A phenylalanine on one of the target's strands meets the binder twice, pairing its backbone with a binder strand while also lying against a binder helix. The target is a RelE/ParE family toxin from a type II toxin-antitoxin system of Flavobacterium sp., and its partner is a 78-residue minibinder.

Target sequence: MSFKIVIEPRAIFDIQEAVDYYDFKQIGLGEYFFQVLEDHIEVVRNNPFFQIRYKDYYGLPIKKFPFIIFYFIQ

Starting binder: QEIRLAFSPFVFNKEDFEDSDEEVGKSADILYKFFKENPDEMPIMDSDEVQEAFVELLENASEEQLEIIFKQAISAAQ

Co-folded model of the target and the binder:
Amino acid sequence: MSFKIVIEPRAIFDIQEAVDYYDFKQIGLGEYFFQVLEDHIEVVRNNPFFQIRYKDYYGLPIKKFPFIIFYFIQ
Amino acid sequence: QEIRLAFSPFVFNKEDFEDSDEEVGKSADILYKFFKENPDEMPIMDSDEVQEAFVELLENASEEQLEIIFKQAISAAQ
Repeated sequence: MSFKIVIEPRAIFDIQEAVDYYDFKQIGLGEYFFQVLEDHIEVVRNNPFFQIRYKDYYGLPIKKFPFIIFYFIQ
Repeated sequence: QEIRLAFSPFVFNKEDFEDSDEEVGKSADILYKFFKENPDEMPIMDSDEVQEAFVELLENASEEQLEIIFKQAISAAQ
């Protein structure tokens, strides 16, 4: 059973800002970043309890990019 | 059930890891060198060594260090 993913509004903004930053650095890089991010969101959906934990929060470092997905389950 | 997801750039500050055990200290040194050599706002971590150091730092960080790292996301979720 997969969990429903709800991306916080602040995160939506920060994701778009990162995509724009990487597209400015290199054509296609923003798209690559977004694909990697989507892959990691799927890891979280399928394995929500196995990531790095701090109190009621979890964290998954993103491959290739200096970002962390943080989340909680409710 | 829902997964409420936040997203944050990782901000490395070497001072937060100065009194770490040997394993965390090694990872912090690798990351310090990487970010010093790559002053871009969000540099790509193409090296396996750097990627492994990033993962190892978070996996082995103390509770105090994790609080610092997670603090940004916790604030954003409120």

Every complex here is a model, and every binding outcome is computed rather than measured. Each variant makes two swaps in the incumbent, the best binder so far, so explanations that single out one swap are inferences.

## Leu5 and Ile74

What is the verdict on Leu5→Ser with Ile74→Phe? The pair is predicted to be detrimental, so the starting design stays. In the binder's strand, serine keeps the backbone hydrogen bonds to target Val6 and Glu8 but loses leucine's contacts with Ile41 and Ile69. In the third helix, Phe74 keeps target Tyr57 and loses Tyr54. Uncovering hydrophobic surface plausibly explains the cost.

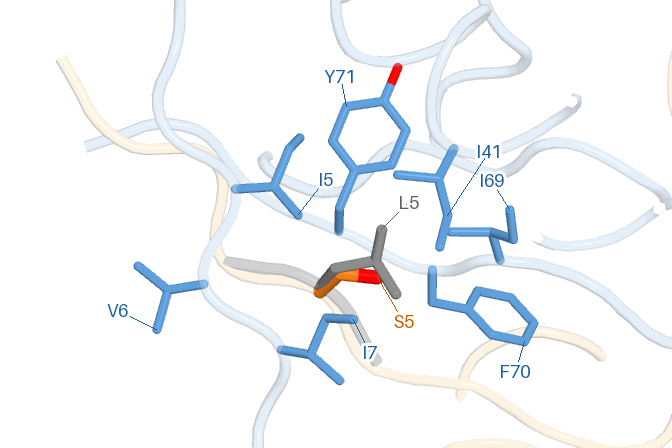
Leu5→Ser near target Ile41 and Ile69, with the old side chain gray, the new one orange and target residues blue. These views use one predicted model apiece and draw its polar contacts as dashes; the discussion ignores those that don't recur across predictions.

## Ala6 and Leu58

Following Ala6→Met and Leu58→Val, how does the binder compare with the incumbent? It is predicted to bind comparably, and neither swap is kept. Met6 reaches beyond target Phe70 to Glu8, Tyr57 and Phe72. In the second helix, Val58 retains target Pro61 and Ile68 and adds Ile52. Binder Gln51 loses a hydrogen bond, and the added contacts bring no net gain.

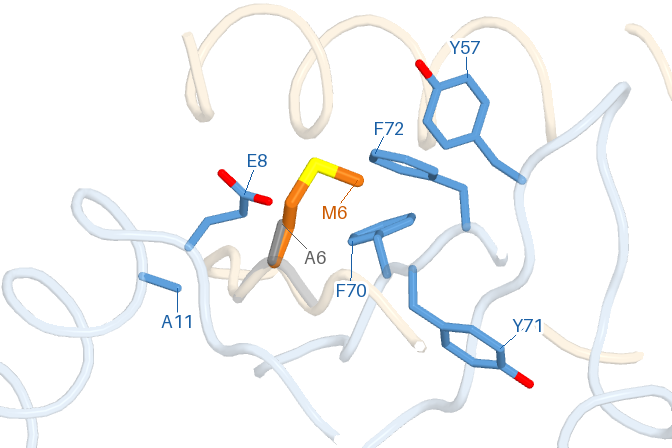
Ala6→Met with target Glu8, Tyr57, Phe70 and Phe72.

## Phe7 and Ile69

Is Phe7→Met with Ile69→Leu an improvement or a regression? Neither: modelled binding is on par, and the incumbent stays. From the strand, Met7 still meets target Ile15, Phe33, Leu37 and Phe67, suggesting that this hydrophobic pocket does not require a ring. Leu69, in the third helix, loses touch with target Phe70.

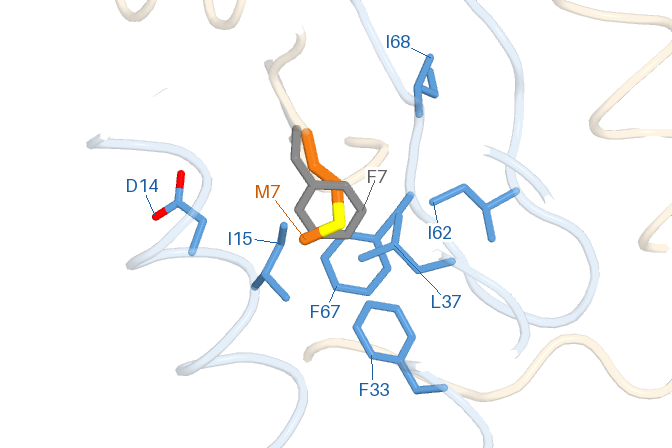
Phe7→Met among target Ile15, Phe33, Leu37 and Phe67.

## Ala6 and Glu67

Is Ala6→Val with Glu67→Ala worth pursuing? Not for binding, which is predicted to be unchanged, so both are dropped. The valine keeps the backbone bond and packing with target Phe70. Ala67, in the third helix, still touches target Tyr54, so that contact seems not to need a charge.

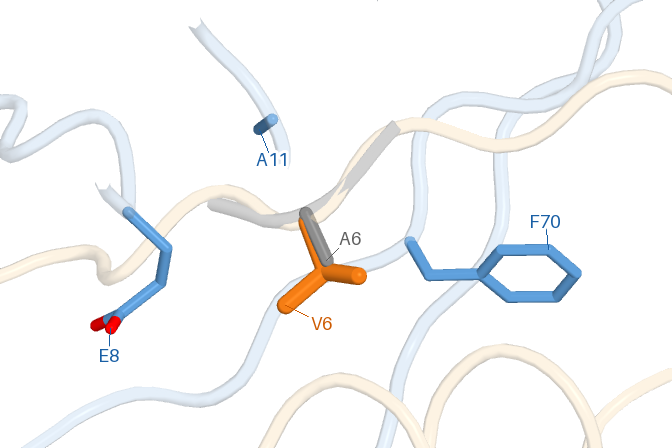
Ala6→Val beside target Glu8, Ala11 and Phe70.

## Phe10 and Gln51

Should Phe10→Gly and Gln51→Leu go into affinity maturation? No; together they severely undermine predicted binding. In the loop after the strand, glycine keeps the backbone bond to target Pro66 but has no side chain to cover Ile68, and probably loosens the loop. In the second helix, Leu51 still touches target Lys63 but cannot make glutamine's hydrogen bond to the Lys64 backbone. Either loss could matter.

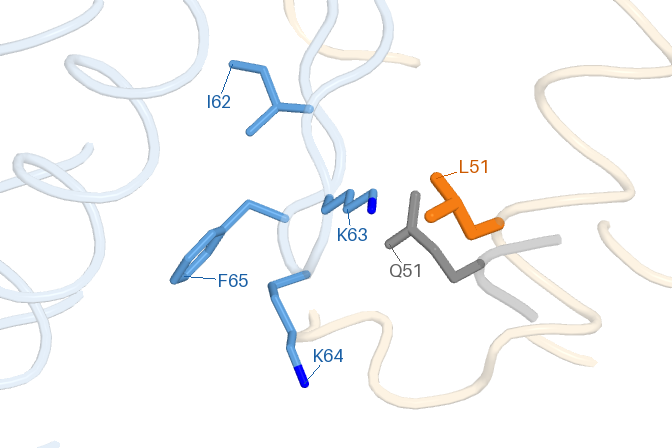
Gln51→Leu beside target Lys63 and Lys64.

## Arg4 and Asp40

What is the verdict on Arg4→Gln with Asp40→Glu? The computed effect is neutral, and the incumbent stands. Gln4 gives up the salt bridge to target Glu8 but hydrogen-bonds to Gln74 and preserves the strand pairing, which may compensate. In a binder loop, Glu40 maintains the salt bridge to target Lys25.

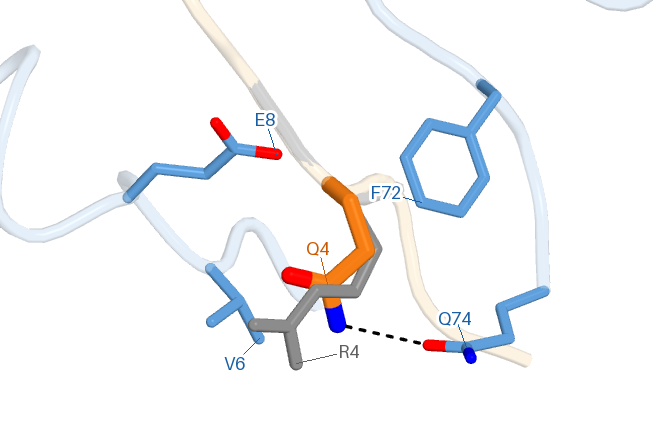
Arg4→Gln with target Val6, Glu8, Phe72 and Gln74.

## Phe10 and Gln51 again

After Phe10→Leu and Gln51→Arg, how does the binder compare with the incumbent? It is predicted to bind worse and is set aside. Leu10 rests against target Pro66 but misses Ile68, while Arg51 touches target Lys63 and Lys64 without the backbone hydrogen bond. The same two interactions vanished with Gly10 and Leu51, which strengthens the case for them without separating their roles.

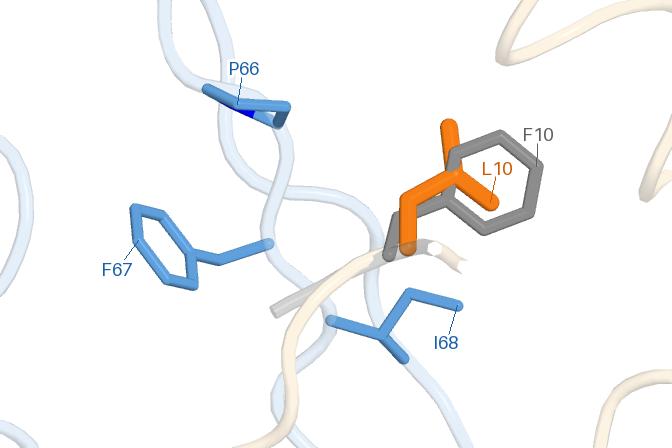
Phe10→Leu near target Pro66, Phe67 and Ile68.

## Glu2 and Met45

Is Glu2→Asn with Met45→Leu a step forward or back? Neither: it performs on par in the model, leaving the incumbent in place. Asn2 loses contact with target Lys4 but keeps its backbone bond to Gln74. In the loop, Leu45 keeps its backbone bond to target Lys64 and adds packing with Phe65. Reliance on main-chain bonds may explain this tolerance.

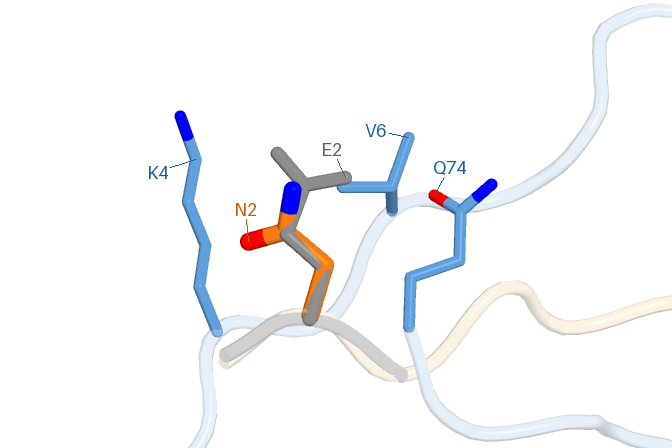
Glu2→Asn with target Lys4, Val6 and Gln74.

## Phe10 and Ala73

Is the variant with Phe10→His and Ala73→Lys worth pursuing? No, it is predicted to bind far worse. The more polar His10 only grazes target Pro66, losing both the backbone bond there and the contact with Ile68. Lys73 still meets target Phe70 from the third helix, though it brings a charge near a hydrophobic surface. Once again, a predicted setback accompanies the removal of binder Phe10.

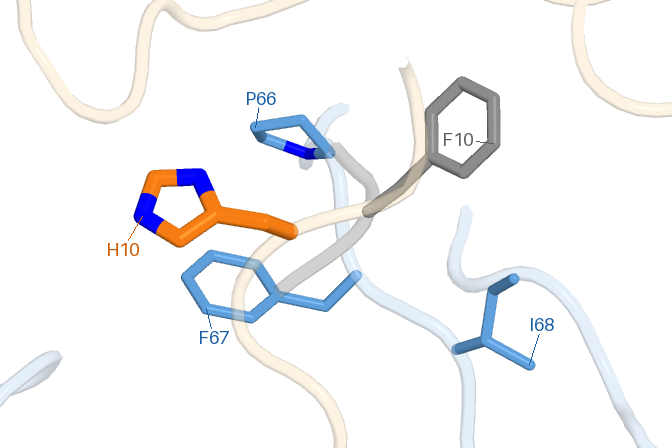
Phe10→His near target Pro66, Phe67 and Ile68.

## Phe7 and Ser8

Do Phe7→Leu and Ser8→Val belong in affinity maturation? Yes; they seem to boost predicted binding, and this variant becomes the incumbent. Leu7 keeps target Ile15 and Phe67 but gives up Ala11, Asp14, Phe33 and Leu37. Val8, like serine, bonds to the backbone of target Ile68 and lies against Phe70. The contacts alone do not explain the gain, but valine favors strands and may suit the neighboring ring better than a hydroxyl does.

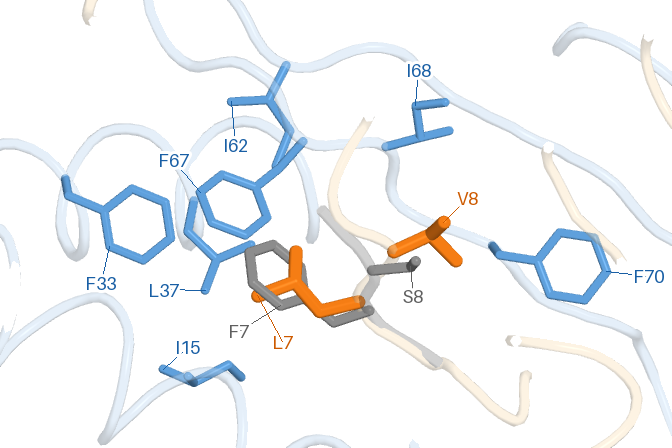
Phe7→Leu and Ser8→Val with target Ile15, Phe67, Ile68 and Phe70.

## Leu66 and Ala76

What is the verdict on Leu66→Tyr with Ala76→Met? It is detrimental in the model, so neither joins the new incumbent. In the third helix, Tyr66 trades target Tyr54 for Arg53 and Phe70, while Met76 finds no lasting partner. Binder Phe54, Val55 and Glu59 also lose packing contacts, hinting that the larger ring disturbs the second helix.

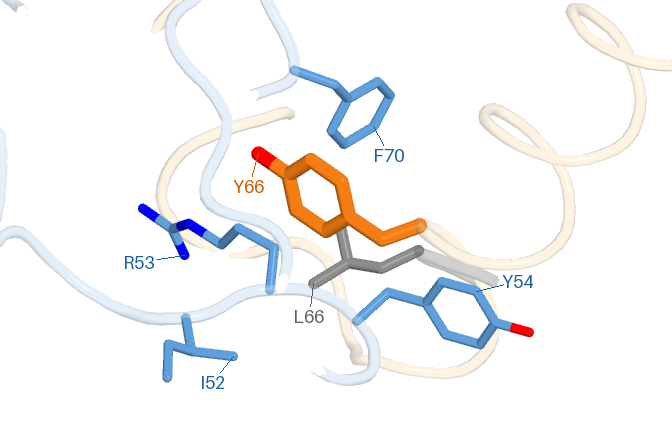
Leu66→Tyr among target Ile52, Arg53, Tyr54 and Phe70.

## Phe35 and Ile44

Following Phe35→Leu and Ile44→Val, how does the binder measure up? It is expected to bind worse than the incumbent, which stays. Phe35, in the first helix, only brushes target Pro66, and leucine makes no stable contact. The shorter Val44 shifts from target Leu29 to Phe65, and nearby binder Asp46 loses its salt bridge to target Lys64. The loop may sit less well with these smaller side chains.

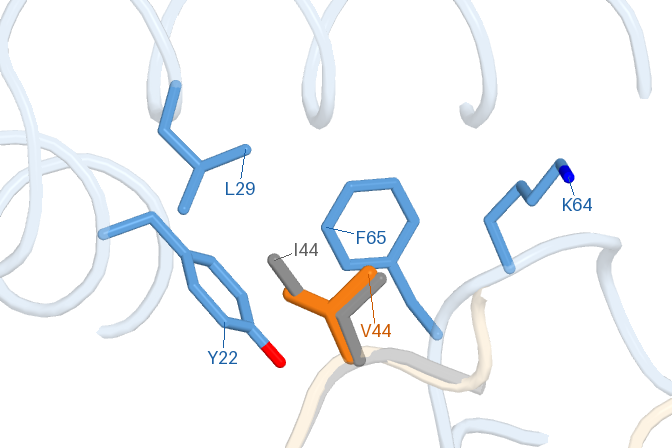
Ile44→Val with target Tyr22, Leu29, Lys64 and Phe65.

## Leu58 and Glu67

Is Leu58→Phe with Glu67→Ile an improvement or a regression? It is a predicted regression, and both are discarded. Phe58 adds target Ile52 and Gly59 to Pro61 and Ile68, and Ile67 keeps target Tyr54. However, binder Leu66 loses Tyr54, and binder Asp46 and Gln51 lose their polar links to target Lys64. Extra bulk may gain local contacts by displacing others.

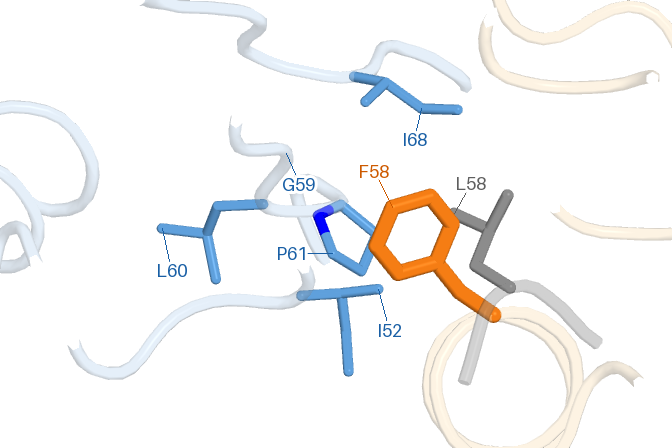
Leu58→Phe among target Ile52, Gly59, Pro61 and Ile68.

## Gln1 and Leu58

Is Gln1→Lys with Leu58→Ser worth taking further? No, its computed binding is weaker. Lys1 reproduces glutamine's contacts with target Phe3, Lys4 and Ile73, so suspicion falls on the small, polar Ser58, which keeps target Pro61 but loses Ile68. Binder Phe10 also parts from Ile68, and Val55 from Pro61, as though a hydrophobic cluster were loosening.

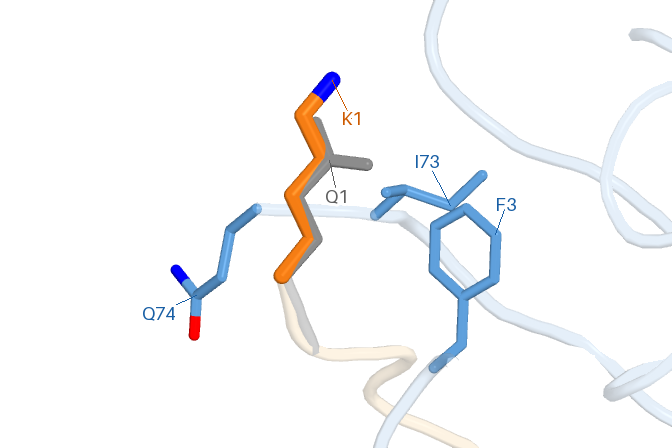
Gln1→Lys beside target Phe3, Ile73 and Gln74.

## Leu5 and Glu63

Should Leu5→Ile and Glu63→Asp go into affinity maturation? Yes; predicted binding improves, and both enter the incumbent. The isoleucine keeps leucine's backbone bonds and contacts with target Ile41 and Ile69, and adds the target's own Ile5. Unlike the earlier serine, it is hydrophobic, and its branching suits a strand. Asp63 still touches target Tyr54, while binder Glu67 gains a salt bridge to target Lys55, so either swap could contribute.

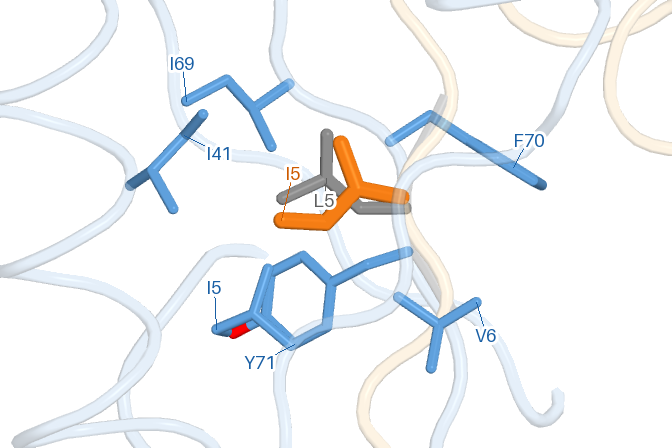
Leu5→Ile among target Ile5, Ile41 and Ile69.

## Leu7 and Pro43

What is the verdict on Leu7→Trp with Pro43→Met? It is predicted to be strongly detrimental, and the incumbent remains. Trp7 adds target Ala11, Phe33, Leu37 and Ile62, yet binder Arg4 and Ile5 lose packing, so the large ring may strain the strand. Met43 scarcely reaches the target, but removing proline may relax the loop, where binder Glu41 loses its hydrogen bond to target Tyr21.

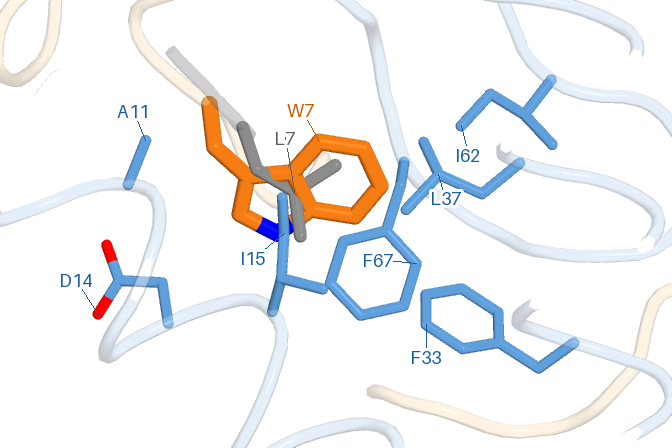
Leu7→Trp among target Ile15, Phe33, Leu37, Ile62 and Phe67.

## What the target wants

The best design by prediction carries Leu5→Ile, Phe7→Leu, Ser8→Val and Glu63→Asp.

Final binder: QEIRIALVPFVFNKEDFEDSDEEVGKSADILYKFFKENPDEMPIMDSDEVQEAFVELLENASDEQLEIIFKQAISAAQ

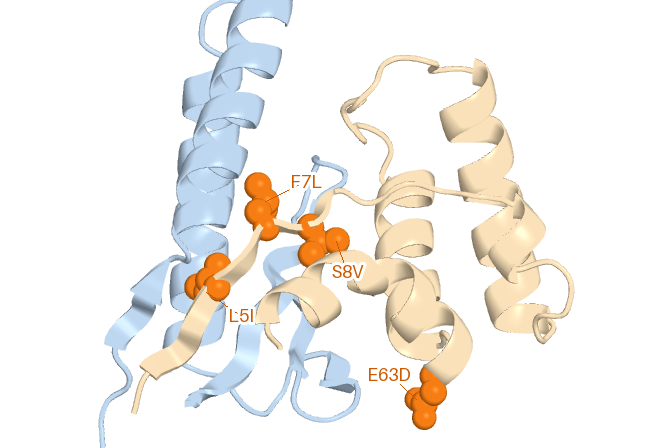
The final complex, with the target pale blue, the binder pale orange and the changed side chains as orange spheres.

The predictions favor a binder strand that pairs with target strands on both sides. Along it, they prefer medium-sized hydrophobic side chains: isoleucine at 5 against target Ile41 and Ile69, leucine at 7 against Ile15 and Phe67, and valine at 8 against Phe70. They also favor keeping binder Phe10 and a medium aliphatic residue at 58 over target Ile68, with Ile44, Gln51 and Leu66 in support, although paired swaps leave individual credit uncertain.

Binder positions 2, 4, 6, 40 and 45 tolerate the swaps tried. The changes to avoid are serine at 5 or 58, replacing Phe10, tryptophan at 7, and aromatic rings at 58 or 66. In these models, touching more of the target does not by itself mean better binding.